Researcher: The site on 7,8-dihydroneopterin aldolase from Porphyromonas mixes greasy side chains with polar groups and exposed loop backbone. How does a small binder cover the greasy parts while replacing the hydrogen bonds that the polar parts make with water?

The target sequence is: MQIHPEQTISLTDLEFYSFHGVLEQERVVGAHYLVSLSVSGSFEDAMRNDSIEDTVNYAELHRIAQEEMASPSDLLEHVVYRILARIGDMDSRKQIKEATVSITKKAPPIASFQGSGASFTATAVF

The starting design, a 66-residue minibinder, is: QINYAEDPPAADRLAEQLLDHGIYAGADKSPEERLRRLRELADEFGLPEAGYQKARRALLEWLAEQ

Modeller: We can compare edits step by step, each against the incumbent, meaning the best design so far. All structures and effects on binding here are computed, not measured, and may be mistaken.

Researcher: Take glutamate in place of Gln17, in the binder's first helix.

Modeller: Predicted binding is weaker. Gln17 hydrogen-bonds to the backbone of target Ala107, whereas glutamate only grazes that residue and the target's Tyr17, Gln25 and Val29. A carboxylate cannot donate a hydrogen bond as an amide does, which probably explains the loss.

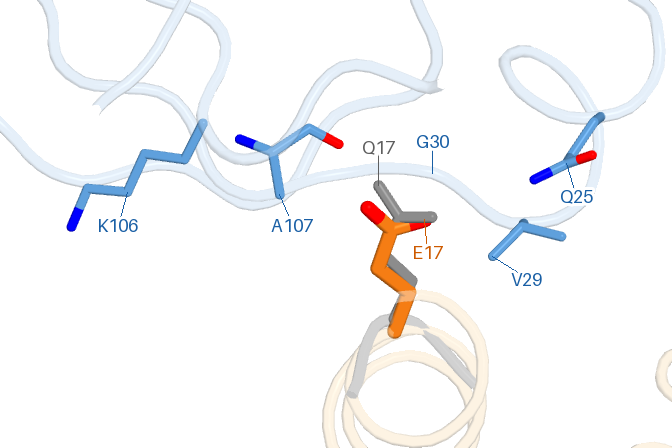
Glutamate in place of Gln17 near target Val29 and Ala107, with the old side chain gray, the new one orange and target residues blue. Dashes in these pictures mark polar contacts in a single prediction; a bond that most other predictions lack is treated as absent in the text.

Researcher: What about isoleucine in place of Ala25, farther along that helix?

Modeller: That weakens predicted binding. Alanine rests against target Phe19, but isoleucine keeps no lasting contact with the target. The larger, branched side chain may not fit where a methyl group does.

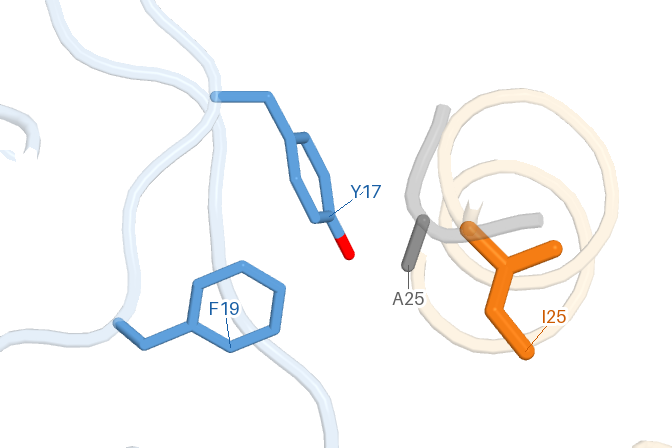
Isoleucine in place of Ala25, beside target Tyr17 and Phe19.

Researcher: And alanine in place of Tyr4, in the binder's opening loop?

Modeller: Predicted binding is much weaker. Tyr4 hydrogen-bonds to target Gln25, and with alanine the binder has no reliable placement. Losing both the ring and its hydroxyl plausibly frees the loop from an anchor.

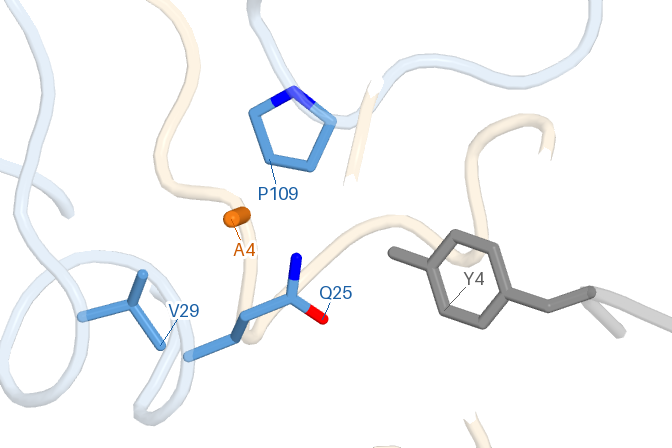
Alanine in place of Tyr4, overlaid on the incumbent's pose near target Gln25, Val29 and Pro109.

Researcher: Suppose we combine methionine in place of Gln17 with asparagine in place of Phe45, in the second helix.

Modeller: The pair gives much weaker predicted binding. Methionine touches target Val29 but gives up the bond to the Ala107 backbone. Phe45 lies across target Glu24, Gln25, Val28 and Val29, while asparagine keeps only Gln25, to which it hydrogen-bonds. Binder Glu44 also no longer sits near the like charge of target Glu24. Either edit could be costly, and this step cannot separate them.

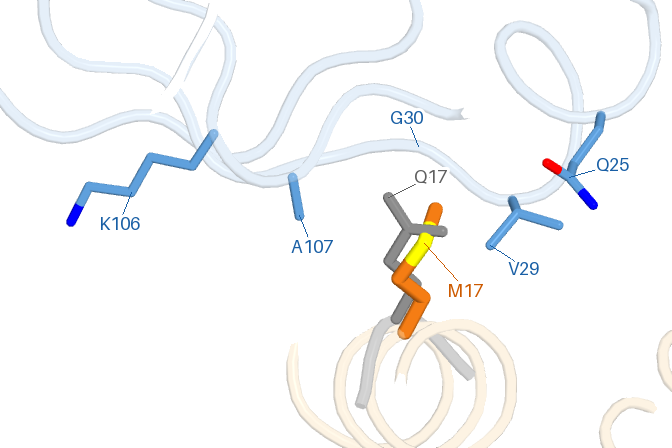
Methionine in place of Gln17, with target Gln25, Val29 and Ala107.

Researcher: How does methionine in place of Ala25 fare?

Modeller: Binding is predicted to be weaker. The contact with target Phe19 disappears, and nothing consistent replaces it. Since flexible methionine shares this result with branched isoleucine, size seems the likelier difficulty.

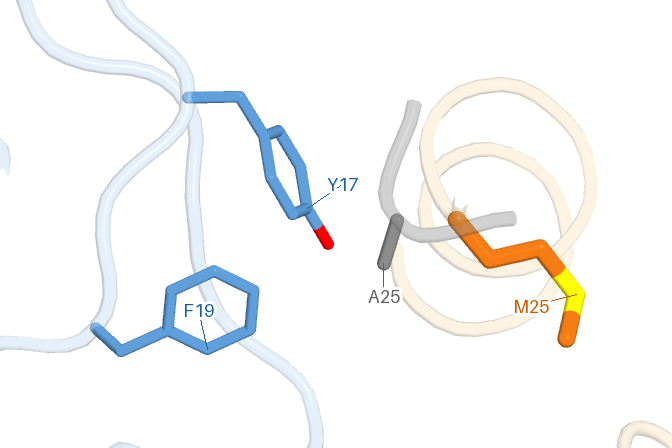
Methionine in place of Ala25, beside target Tyr17 and Phe19.

Researcher: Next is lysine in place of Arg37, in the second helix.

Modeller: Predicted binding is essentially unchanged, and the incumbent stays. Arginine only brushes target Val28, and lysine makes no persistent contact. The edit keeps the charge at the fringe of the interface, where little appears to be at stake.

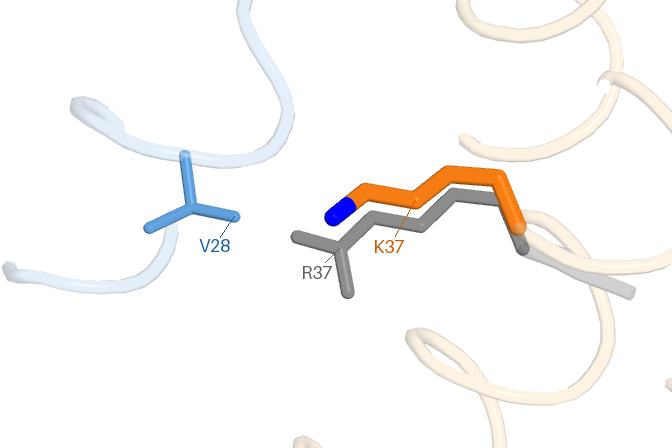
Lysine in place of Arg37, near target Val28.

Researcher: What happens with valine in place of Arg13, in the first helix?

Modeller: Predicted binding becomes far weaker. Arg13 lies against target Phe113 and hydrogen-bonds to its backbone, while the valine variant has no dependable pose. Valine may be too short to cover Phe113, and branching next to the backbone suits a helix poorly.

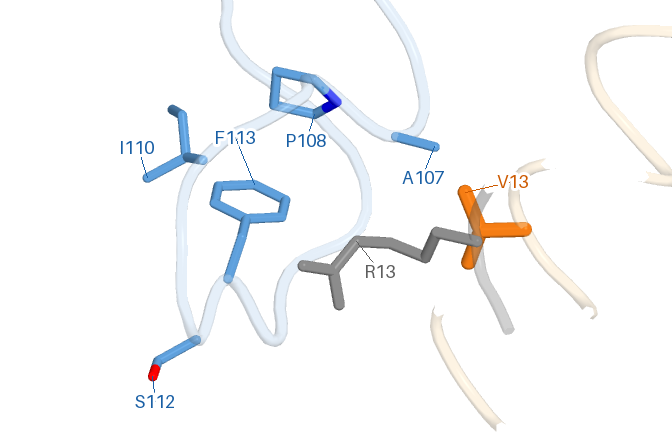
Valine in place of Arg13, overlaid on the incumbent's pose near target Ala107 and Phe113.

Researcher: And lysine in place of Arg13?

Modeller: Much weaker predicted binding again. The binder's placement is too uncertain to say whether any contact with target Phe113 survives. Keeping the positive charge is evidently not enough; perhaps slender lysine offers less surface than arginine's flat guanidinium group.

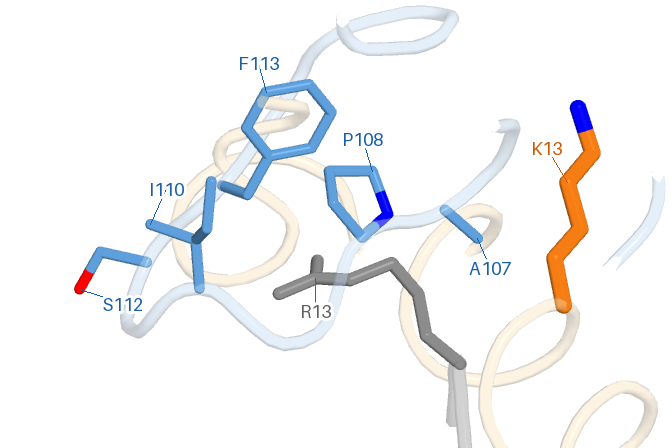
Lysine in place of Arg13, overlaid on the incumbent's pose near target Ala107 and Phe113.

Researcher: Consider serine in place of Asp7, in the opening loop, together with methionine in place of Phe45.

Modeller: Together they greatly weaken predicted binding. Asp7 hydrogen-bonds to the backbone of target Ser112, and Phe45 covers the target helix from Glu24 to Val29. The variant has no trustworthy pose. Serine lacks the charge and methionine the flat ring, but the blame cannot be divided.

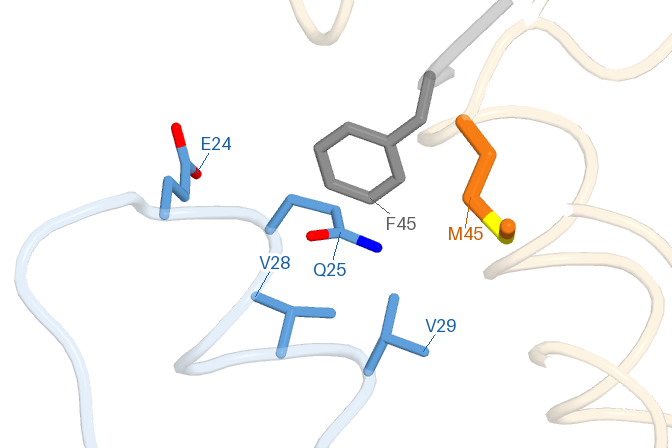
Methionine in place of Phe45, with target Glu24, Gln25, Val28 and Val29.

Researcher: What does glutamate in place of Asp7 do?

Modeller: It leaves predicted binding far weaker. Where aspartate bonds to the backbone of target Ser112, glutamate yields no clear arrangement of the complex. The charge is the same, so the extra methylene probably spoils a hydrogen bond that depends on exact reach.

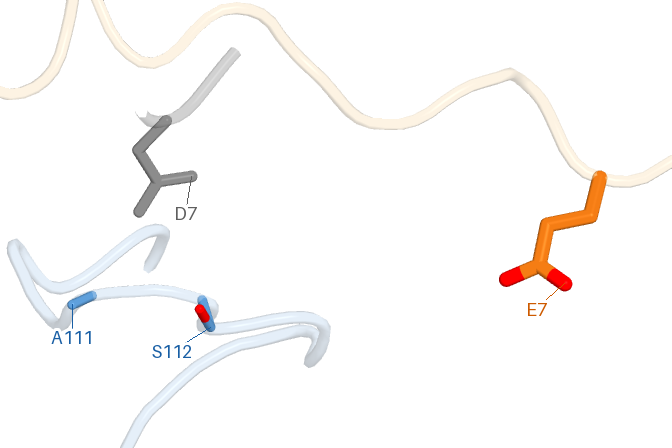
Glutamate in place of Asp7, overlaid on the incumbent's pose near target Ala111 and Ser112.

Researcher: Now arginine in place of Glu44, in the second helix.

Modeller: Predicted binding is stronger, and this design becomes the incumbent. Glu44 puts a negative charge close to target Glu24, whereas arginine forms a salt bridge with it. Turning repulsion into attraction is the likely source of the gain.

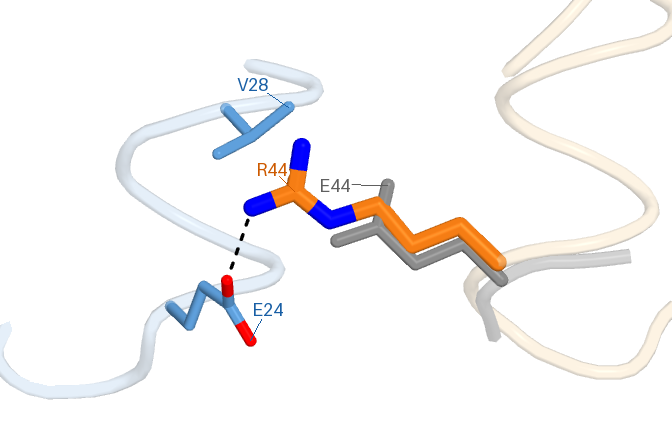
Arginine in place of Glu44, with target Glu24 and Val28.

Researcher: With Arg44 carried forward, how about isoleucine in place of Leu14, in the first helix?

Modeller: That makes predicted binding much weaker. Leu14 only skims target Gln25, yet the isoleucine variant cannot be placed reliably. So light a contact does not explain the loss. Moving the branch next to the backbone might disturb the binder's helix or its internal packing.

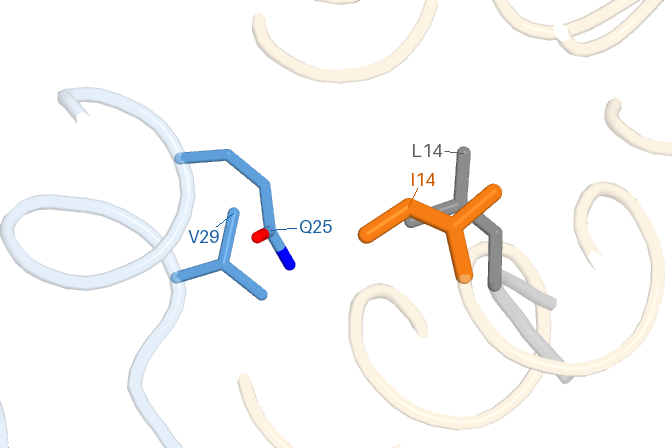
Isoleucine in place of Leu14, near target Gln25 and Val29.

Researcher: And asparagine in place of Phe45, this time alone?

Modeller: Predicted binding is far weaker. The ring's contacts with target Glu24, Gln25, Val28 and Val29 give way to an uncertain pose. This edit is thus damaging even without methionine at position 17, presumably because a small polar amide cannot cover the exposed valines.

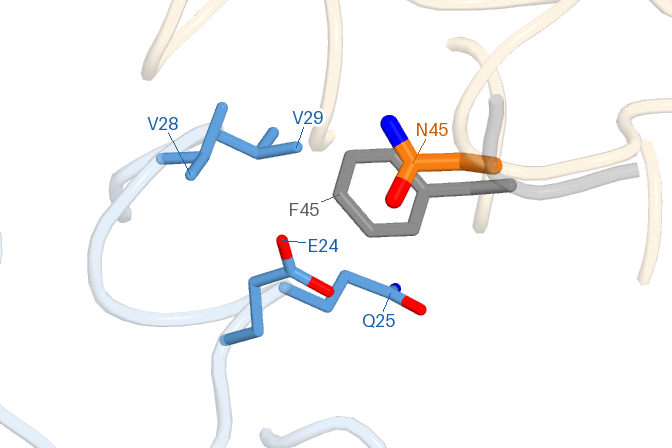
Asparagine in place of Phe45, overlaid on the incumbent's pose near target Glu24, Gln25, Val28 and Val29.

Researcher: What of asparagine in place of Gln17?

Modeller: This strengthens predicted binding and gives a new incumbent. Asparagine keeps the hydrogen bond to the backbone of target Ala107, and its own backbone now bonds to target Tyr17. Elsewhere, binder Asp7 gains a bond to the side chain of target Ser112, and binder Pro9 settles against Ser112 and Gln114. Binder Asp20 loses its bond to target His32, and binder Ala25 leaves target Phe19. The shorter amide seems to reseat the helix while keeping the donor that glutamate and methionine lack.

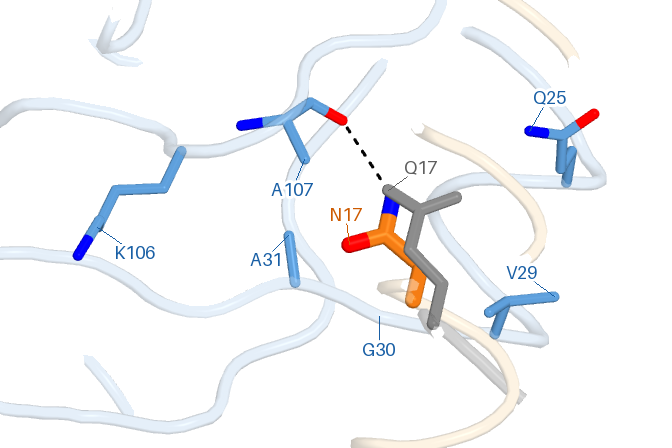
Asparagine in place of Gln17, with target Val29, Gly30 and Ala107.

Researcher: Keeping Arg44 and Asn17, take phenylalanine in place of Glu16, also in the first helix.

Modeller: Binding is predicted to be much weaker. Glu16 just grazes target Ala107, and the ring finds no stable partner. Binder Pro9 loses target Ser112, while binder His21 trades its packing against target Val29 for a bond to that residue's backbone. The helix may shift, though these changes hardly explain so large a loss.

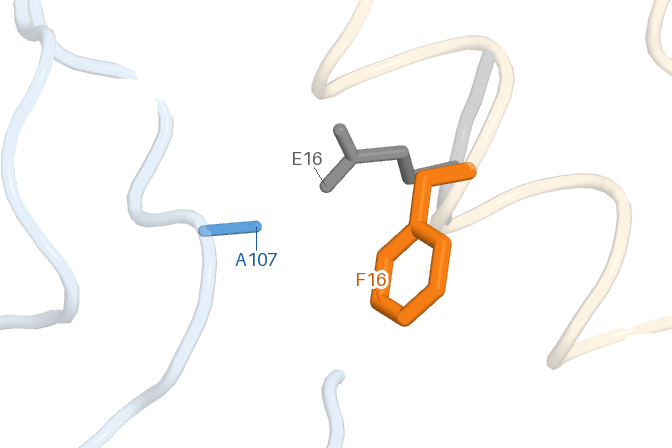
Phenylalanine in place of Glu16, near target Ala107.

Researcher: How about glutamine in place of Leu14 with valine in place of Tyr24, both in that helix?

Modeller: The result is far weaker predicted binding. Leu14 rests against target Gln25 in this incumbent; glutamine hydrogen-bonds to Gln25 and the Ala107 backbone and touches Pro109. Tyr24 lies against target Tyr17 and His32, but valine keeps only Tyr17. Binder His21 gains a bond to the target's Val29 backbone, while Asp7 loses its bond to the Ser112 side chain and Arg44 its contact with Val28. The new hydrogen bonds apparently do not repay the losses, though neither edit is isolated.

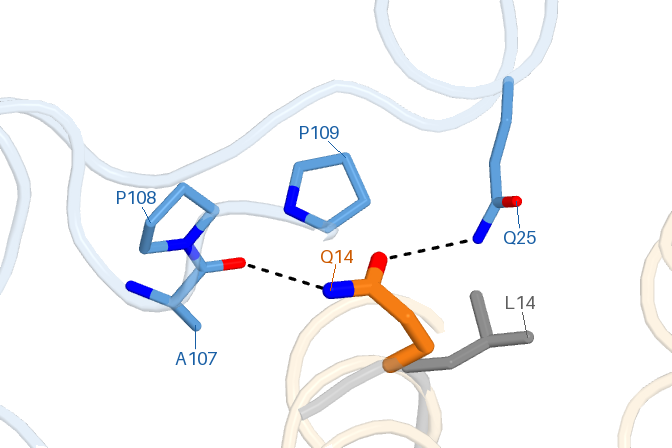
Glutamine in place of Leu14, with target Gln25, Ala107 and Pro109.

Researcher: And leucine in place of Arg13, with glutamate in place of Leu60 in the third helix?

Modeller: Predicted binding is stronger, so both edits enter the incumbent. Leucine keeps arginine's contacts with target Ala107 and Phe113 but drops the bond to the Phe113 backbone. Position 60 has no lasting target contact before or after. Leucine may supply a covering surface that short valine and slender, charged lysine do not. Glu60 could instead act through the binder's fold, so neither edit can take the credit alone.

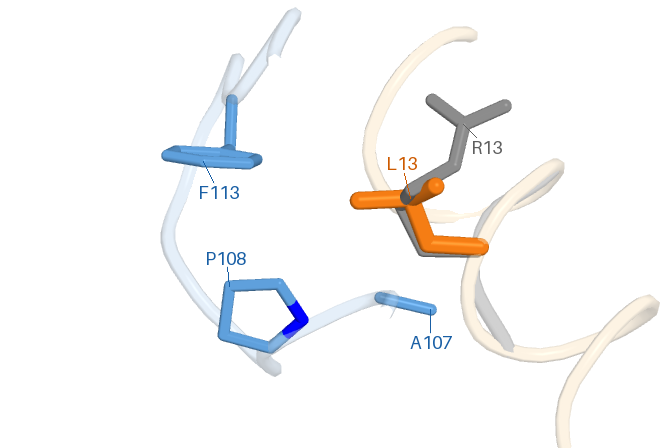
Leucine in place of Arg13, with target Ala107, Pro108 and Phe113.

Researcher: Which design is best overall?

Modeller: That one, carrying Leu13, Asn17, Arg44 and Glu60. Its predicted binding is much stronger than that of the starting design, and its interface is modelled with confidence.

Its sequence is: QINYAEDPPAADLLAENLLDHGIYAGADKSPEERLRRLRELADRFGLPEAGYQKARRALEEWLAEQ

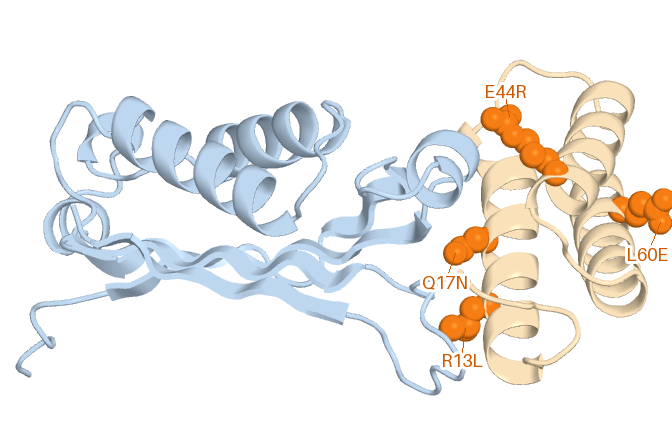
The final complex, with the target pale blue, the binder pale orange and side chains that differ from the start as orange spheres.

Researcher: What does this target want from a binder?

Modeller: Along the target's helix, the predictions favor phenylalanine at binder position 45 to cover Val28 and Val29, arginine at 44 to pair with Glu24, and tyrosine at 4 and leucine at 14 beside Gln25. Along the target's loop, they favor precise reach: aspartate at 7 for Ser112, a short amide at 17 for the Ala107 backbone, and leucine or arginine at 13 against Phe113. Binder Ile2, Pro9, Leu18, Asp20, His21 and Tyr24 complete the modelled interface, though none is tested alone.

The predictions argue against negative charge at binder positions 17 and 44, added bulk at 25, phenylalanine at 16, a small polar residue at 45, and branching next to the backbone at 13 or 14. They also warn against trusting conservative edits, since lysine for Arg13, glutamate for Asp7 and isoleucine for Leu14 each leave predicted binding much weaker.